Researcher: The target is a DUF4738 domain-containing protein from Prevotella, possibly just one domain of it, and the binder is a 64-residue minibinder.

Target sequence: MKRYIPFIMVAGILAFGACKEKKESKDIITTKYVPKKPQAPIAMPVDTKTTHITWLDKPYTIQIDRVSDDSLKQVKDENGQPYFDNRVSVTIKRQDGSVFFKKVFTKASFSSYIDDTFRNNGILAGIQYDEIGDRGLEFSVVVGMPDALDDVFVPLELVIDRQGAISISRDDDMDMLDYDDREGDFDEEGV

Starting design: SRRRRLKRKIFILRFMREIVKPRLRAYIRSDGGDEEEKEELEEEIEFFKEEIEELEEELEEADD

How does the binder sit?

Modeller: All structures and binding effects here are computed estimates, not measurements. The binder lays its first helix across the target's strands and loops. At one end, binder Arg4 and Arg8 pair with target carboxylates. In the middle, binder Phe11, Ile12, Phe15 and Met16 cover a largely nonpolar surface. Further along, binder Glu18 pairs with target Arg66. Each candidate is compared with its parent, the best design so far.

Researcher: Take R8Y+Y27F+E51L. Binder Arg8 pairs with target Asp171 and touches Met174; the other two have no steady contact. What happens to binding?

Modeller: It is predicted to stay about level, so the parent stays. Tyr8 rests on target Val142, Pro155 and Met174, while binder Arg4 takes over Asp171 and releases Glu138. The gains and losses may cancel.

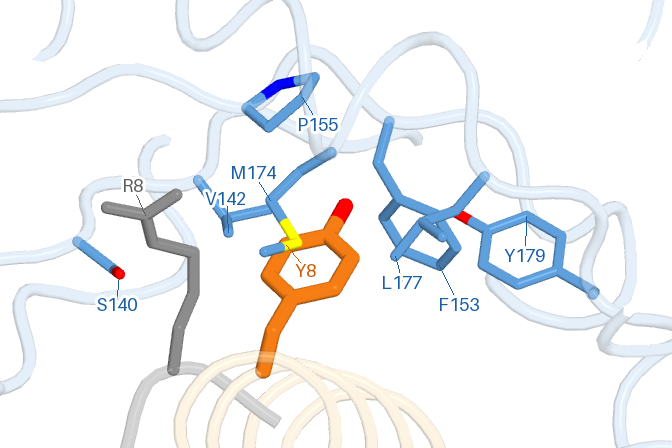
R8Y near target Val142, Pro155 and Met174, with the old side chain gray, the new one orange and target residues blue. Here and below, any dashes link polar atoms that lie close in one sampled model; some don't hold up in repeat predictions, and the text doesn't count them.

Researcher: Binder Ile19 lies against target Met44 and Pro146, Pro22 against Ile42, and Arg23 only grazes the surface. Is I19S+P22V+R23Q worth pursuing?

Modeller: Yes, it is predicted to bind better and becomes the parent. Ser19 hydrogen-bonds to the backbone of target Pro146, Val22 touches Ile42 and Pro45, and Gln23 remains peripheral. Removing a proline may also steady the helix, but the contributions can't be separated.

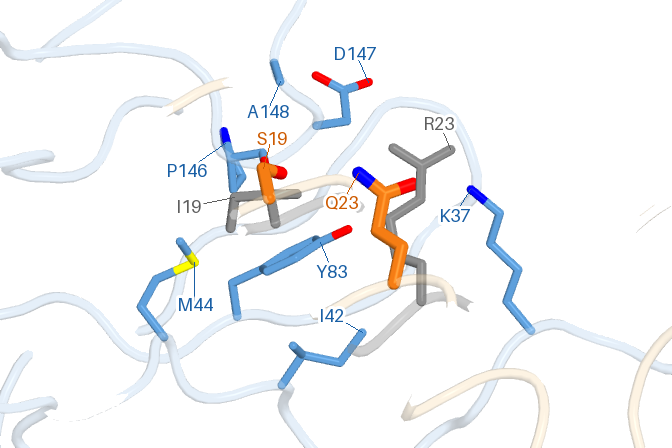
I19S and R23Q near target Met44, Pro146 and Asp147.

Researcher: Is E18D+V22I+E40D bad news? Binder Glu18 pairs with target Arg66 and touches Met44 and Pro45, Val22 touches Ile42 and Pro45, and Glu40 has no steady partner.

Modeller: Yes, predicted binding is worse. Asp18 hardly reaches target Arg66, and Ile22 trades Pro45 for Met44. Aspartate keeps the charge but is one carbon shorter, probably too short for this salt bridge.

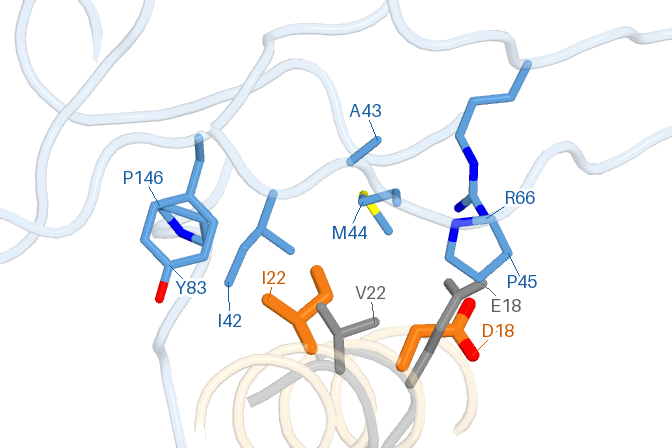
V22I and E18D near target Ile42, Met44, Pro45 and Arg66.

Researcher: Binder Ala26 and Ser30 both touch target Pro38, Ala26 also meets Ile42, and Phe47 has no steady contact. How does binding respond to A26I+S30L+F47Y?

Modeller: It is expected to deteriorate. Ile26 keeps only target Ile42, Leu30 moves to Tyr33 and Pro35, and binder Val22 loses Pro45. The added bulk may displace this end of the helix.

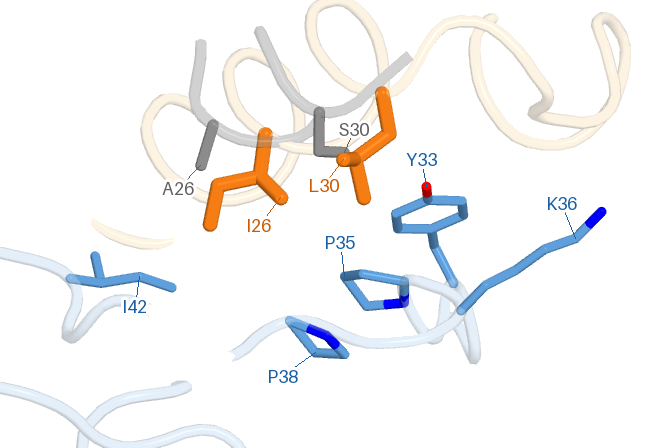
A26I and S30L near target Tyr33, Pro35, Pro38 and Ile42.

Researcher: Does K7R+F11Y+I12V merit pursuing? Binder Lys7 hydrogen-bonds with target Gln128 and Asp130, Phe11 covers Gly126 to Gln128, Ser140 and Val142, and Ile12 touches Phe153.

Modeller: No, it is predicted to bind far worse. Arg7 pairs with target Glu131, Tyr11 hydrogen-bonds to the Ile127 backbone but leaves Gly126 and Ser140, and Val12 keeps Phe153. The extra hydroxyl may unseat a closely fitted ring, though any of the three could contribute.

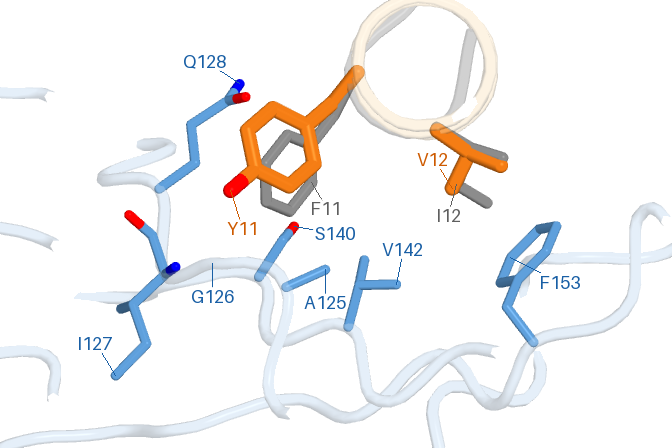
F11Y and I12V near target Ile127, Gln128, Val142 and Phe153.

Researcher: In R8K+I12M+F47M, binder Arg8 starts out paired with target Asp171 and Asp173, Ile12 on Phe153, and Phe47 free of the target. Does that spell trouble?

Modeller: Yes, modelled binding weakens. Lys8 keeps only the salt bridge to target Asp171, while Met12 stays on Phe153. Lysine's single amino group may span two carboxylates less well than arginine's broad tip.

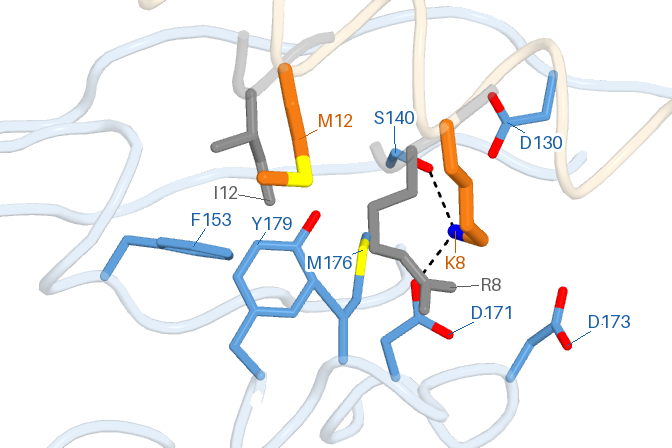
R8K and I12M near target Phe153, Asp171 and Asp173.

Researcher: What happens with E18S+E51A? Binder Glu18 holds target Arg66, Met44 and Pro45; Glu51 has no steady contact.

Modeller: Predicted binding falls sharply, and no reliable placement emerges. There are no new contacts to interpret, but serine has neither the charge nor the length to replace the Arg66 salt bridge.

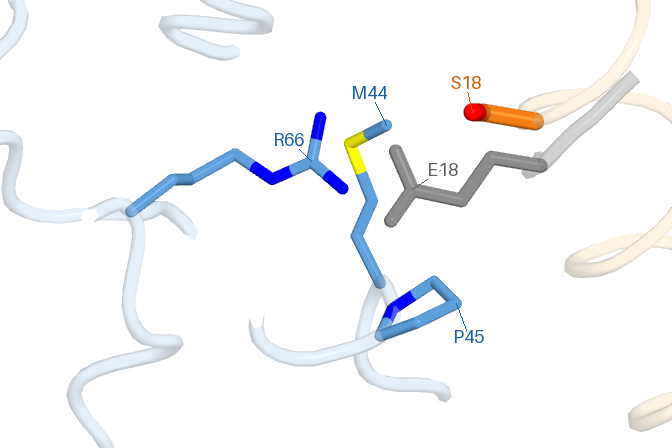
E18S near target Met44, Pro45 and Arg66.

Researcher: Is E18A+E44V+F47L worth pursuing? Of these binder residues, only Glu18 steadily touches the target, around Arg66.

Modeller: No, it is expected to bind far worse, and its position is uncertain. Alanine cannot form the salt bridge either. That is a plausible cause, although the second-helix mutations could affect the fold.

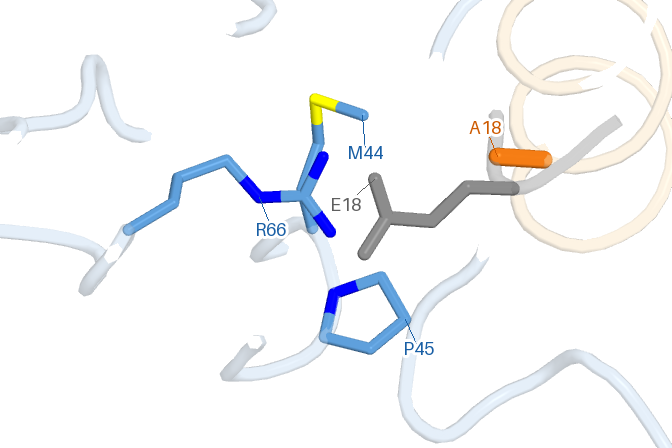
E18A near target Met44, Pro45 and Arg66.

Researcher: Binder Arg5 touches target Asp173, Ser30 touches Pro38, and Asp31 brushes Pro35. Is R5Q+S30N+D31K bad news?

Modeller: Yes, the prediction is weaker binding. Gln5 and Lys31 have no steady partners, Asn30 only skims target Lys37, and binder Arg8 loses its Asp173 salt bridge. Small losses at both ends of the helix may add up.

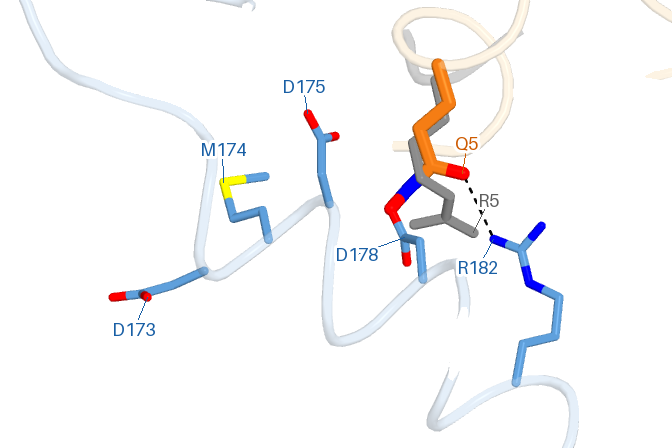
R5Q near target Asp173, Met174 and Asp175.

Researcher: What does F11N+S19Y+D31A do to binding? Binder Phe11 covers the target strand around Ile127, Ser19 bonds to the Pro146 backbone, and Asp31 brushes Pro35.

Modeller: It is predicted to deteriorate greatly. Asn11 contacts only target Gln128, and binder Lys7 loses both hydrogen bonds. Tyr19 finds target Met44, Ile123, Gly144 and Met145, but that apparently cannot offset the losses, or its bulk adds to them.

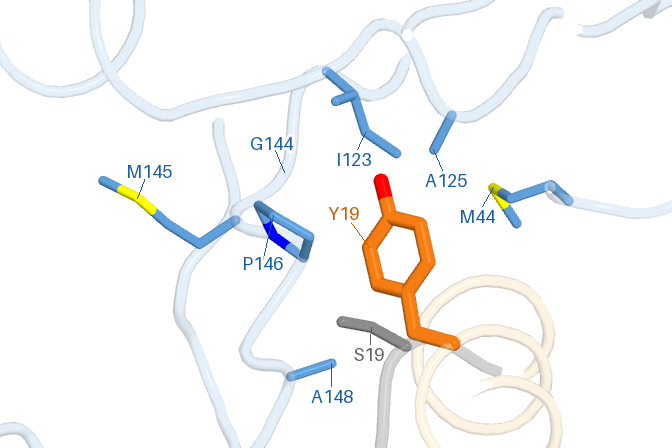
S19Y near target Met44, Ile123, Gly144 and Met145.

Researcher: Binder Arg4 now pairs with target Asp171, Lys9 touches Met176, and Glu51 has no steady partner. Is R4K+K9A+E51K worth taking further?

Modeller: Not for binding, which is predicted to be about unchanged, so the parent stays. Lys4 pairs with target Glu138 and Glu157, and Ala9 touches Tyr179. Binder Arg8 gives up target Asp173 and gains Asp130 and Glu157. This acidic patch seems to offer interchangeable partners.

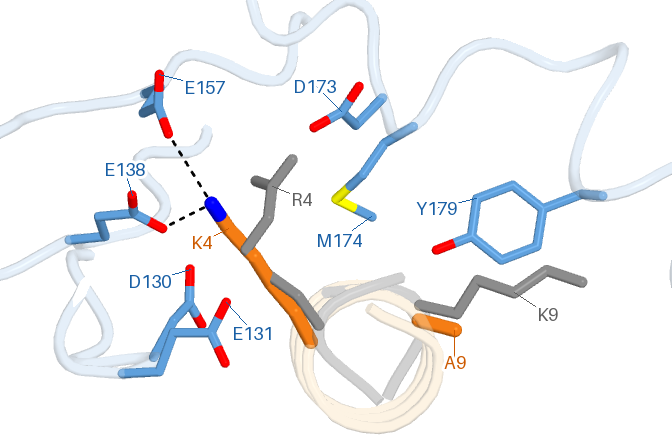
R4K and K9A near target Glu138, Glu157 and Tyr179.

Researcher: Does E18K+F48W+E51V hurt? Binder Glu18 pairs with target Arg66, while Phe48 and Glu51 make no steady contact.

Modeller: Yes, predicted binding is far worse, with no dependable arrangement. Lysine would put a positive charge beside target Arg66. Each Glu18 replacement has come with other mutations, but their shared decline suggests this glutamate matters.

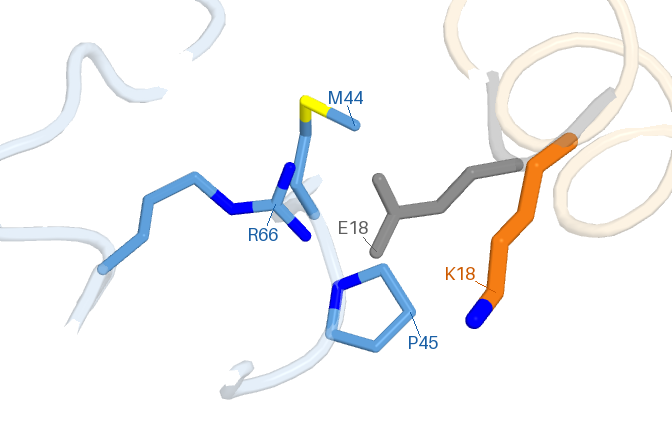
E18K near target Met44, Pro45 and Arg66.

Researcher: Binder Lys9 touches target Met176, and Met16 lies on Ala148, Asp150 and Phe153. What happens with K9Y+M16W?

Modeller: Binding is expected to weaken. Tyr9 makes only glancing contact, and Trp16 sits on target Ala148, Asp151 and Phe153. Binder Arg8 loses its Asp173 salt bridge and Val22 leaves Pro45, so the larger rings may nudge the whole helix.

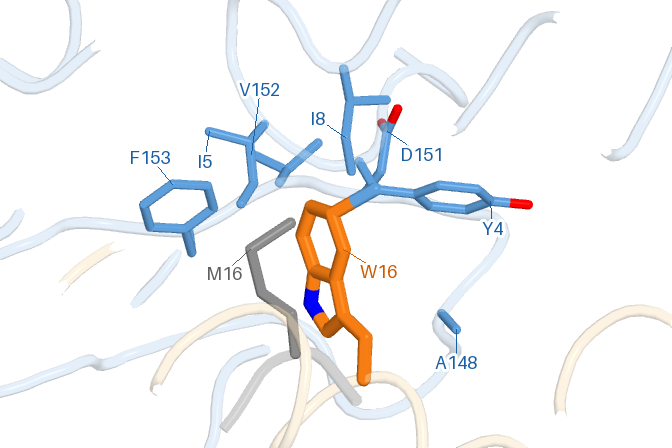
M16W near target Ala148, Asp151 and Phe153.

Researcher: Is F15D+A26T worth pursuing? Binder Phe15 sits among target Met44, Ala125 and Phe153, and Ala26 touches Pro38 and Ile42.

Modeller: No, it is predicted to bind far worse and cannot be placed with confidence. Burying a carboxylate among nonpolar groups is costly, making Asp15 the likelier cause.

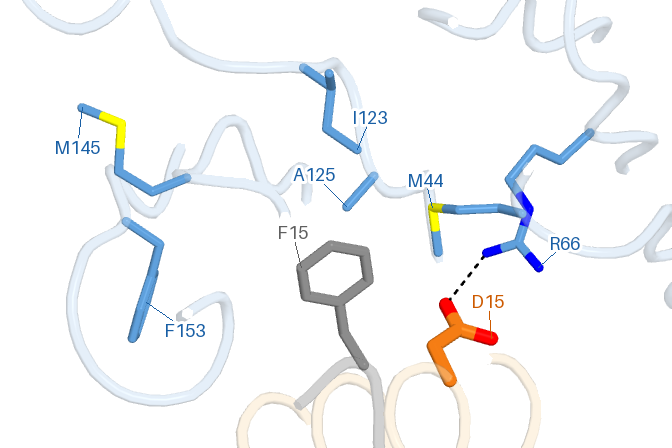
F15D near target Met44, Ala125 and Phe153.

Researcher: And is R4K+F15W+Y27F bad news? Binder Arg4 pairs with target Asp171, Phe15 occupies that nonpolar site, and Tyr27 grazes Pro38.

Modeller: Neither good nor bad: modelled binding is similar, and the parent stays. Lys4 again finds target Glu138 and Glu157. Trp15 loses Met44 but adds Val142, Gly144 and Ala148, so the site seems to accept a larger aromatic without clear benefit.

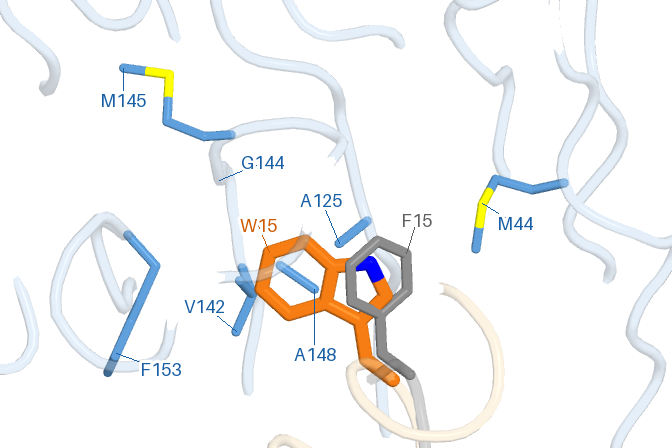
F15W near target Ala125, Val142, Ala148 and Phe153.

Researcher: What happens to binding with R8Q+F11M+A26E? Binder Arg8 pairs with target Asp171 and Asp173, Phe11 covers the strand around Ile127, and Ala26 touches Pro38 and Ile42.

Modeller: It is predicted to deteriorate. Gln8 has hydrogen bonds to target Ser140 and Asp171 in place of salt bridges, Met11 leaves Gly126 and Ile127, and Glu26 has no steady contact. Methionine probably covers the strand less well than a flat ring, though all three may cost something.

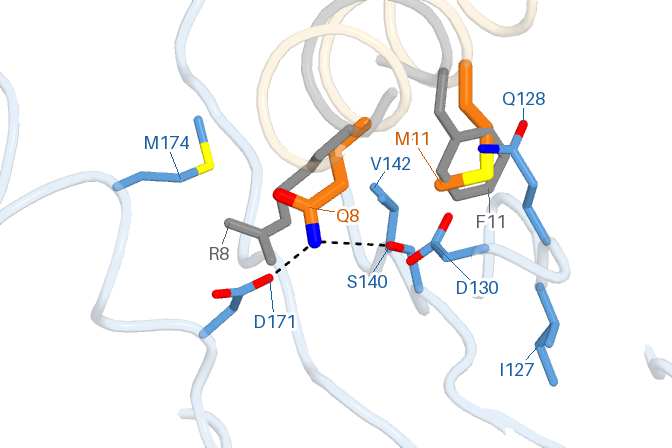
F11M and R8Q near target Ile127, Ser140 and Asp171.

Researcher: Is R4K+R8L+F47Y worth pursuing? Binder Arg4 and Arg8 share target Asp171, Arg8 also holds Asp173, and Phe47 has no steady contact.

Modeller: Yes, it is predicted to bind far better and becomes the parent. Lys4 pairs with target Glu138 and Glu157, Leu8 nestles against Pro155, Met174 and Leu177, and Tyr47 makes no steady contact. Leu8 may extend the nonpolar interface while Lys4 serves the acidic patch. It isn't tested alone, though, and Tyr8 reached similar residues without a gain, so shape or context probably matters.

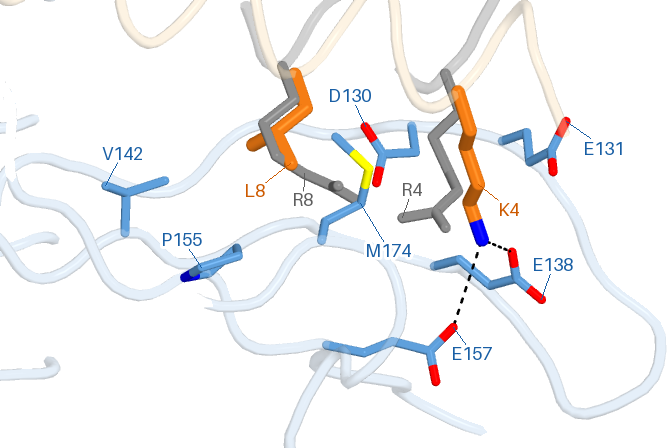
R8L and R4K near target Glu138, Pro155, Glu157 and Met174.

Researcher: Binder Glu37 and Glu40, on the second helix, have no steady target contact. Is E37Y+E40F bad news?

Modeller: No, it's good news: predicted binding improves, and this becomes the parent. Phe40 meets target Ile29 and Leu149, while Tyr37 has no steady partner and binder Leu8 lets go of Leu177. The likeliest explanation is a new hydrophobic foothold for the second helix.

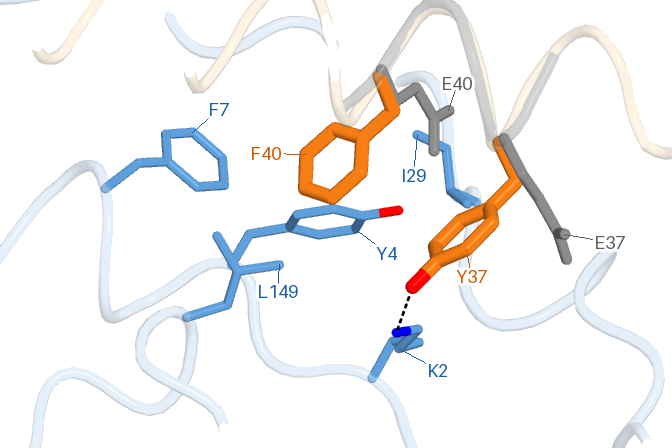
E40F and E37Y near target Ile29 and Leu149, with the old binder overlaid on the new pose.

Researcher: Which design is best overall?

Modeller: That one, combining I19S+P22V+R23Q, R4K+R8L+F47Y and E37Y+E40F. It is predicted to bind far better than the start, with a confidently modelled interface.

Final design: SRRKRLKLKIFILRFMRESVKVQLRAYIRSDGGDEEYKEFLEEEIEYFKEEIEELEEELEEADD

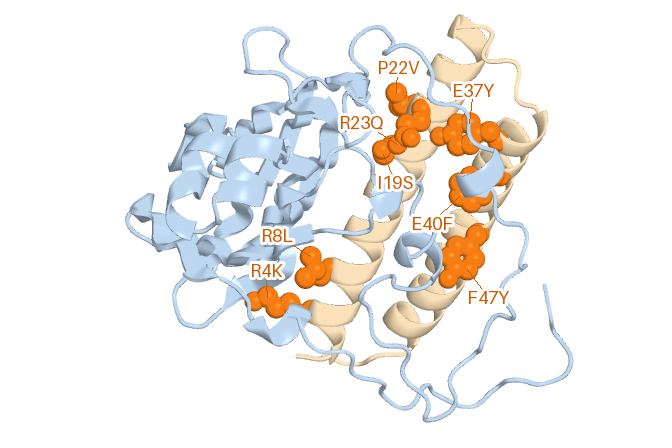
The final complex, with the target pale blue, the binder pale orange and side chains that differ from the start as orange spheres.

Researcher: So what does this target want from a binder?

Modeller: The predictions favor a nonpolar helix face with well-placed charges at its edges. At the centre, that means binder Phe11 over target Gly126 to Gln128, an aromatic at 15, and Ile12 and Met16 against target Phe153. Binder Leu8 extends this face toward target Pro155 and Met174.

At the edges, they favor binder Glu18 reaching target Arg66, a positive residue at 4 for target Glu138 and Glu157, and Lys7 hydrogen-bonding with target Gln128 and Asp130. Compact binder residues at 19, 22 and 26 suit the target's loops, and Phe40 brings the second helix onto target Ile29 and Leu149.

They disfavor shortening, neutralizing or reversing binder Glu18, replacing Phe11, putting a charge at 15, and adding bulk at 16, 26 or 30. Since the mutations come in groups, each single-position preference remains an inference.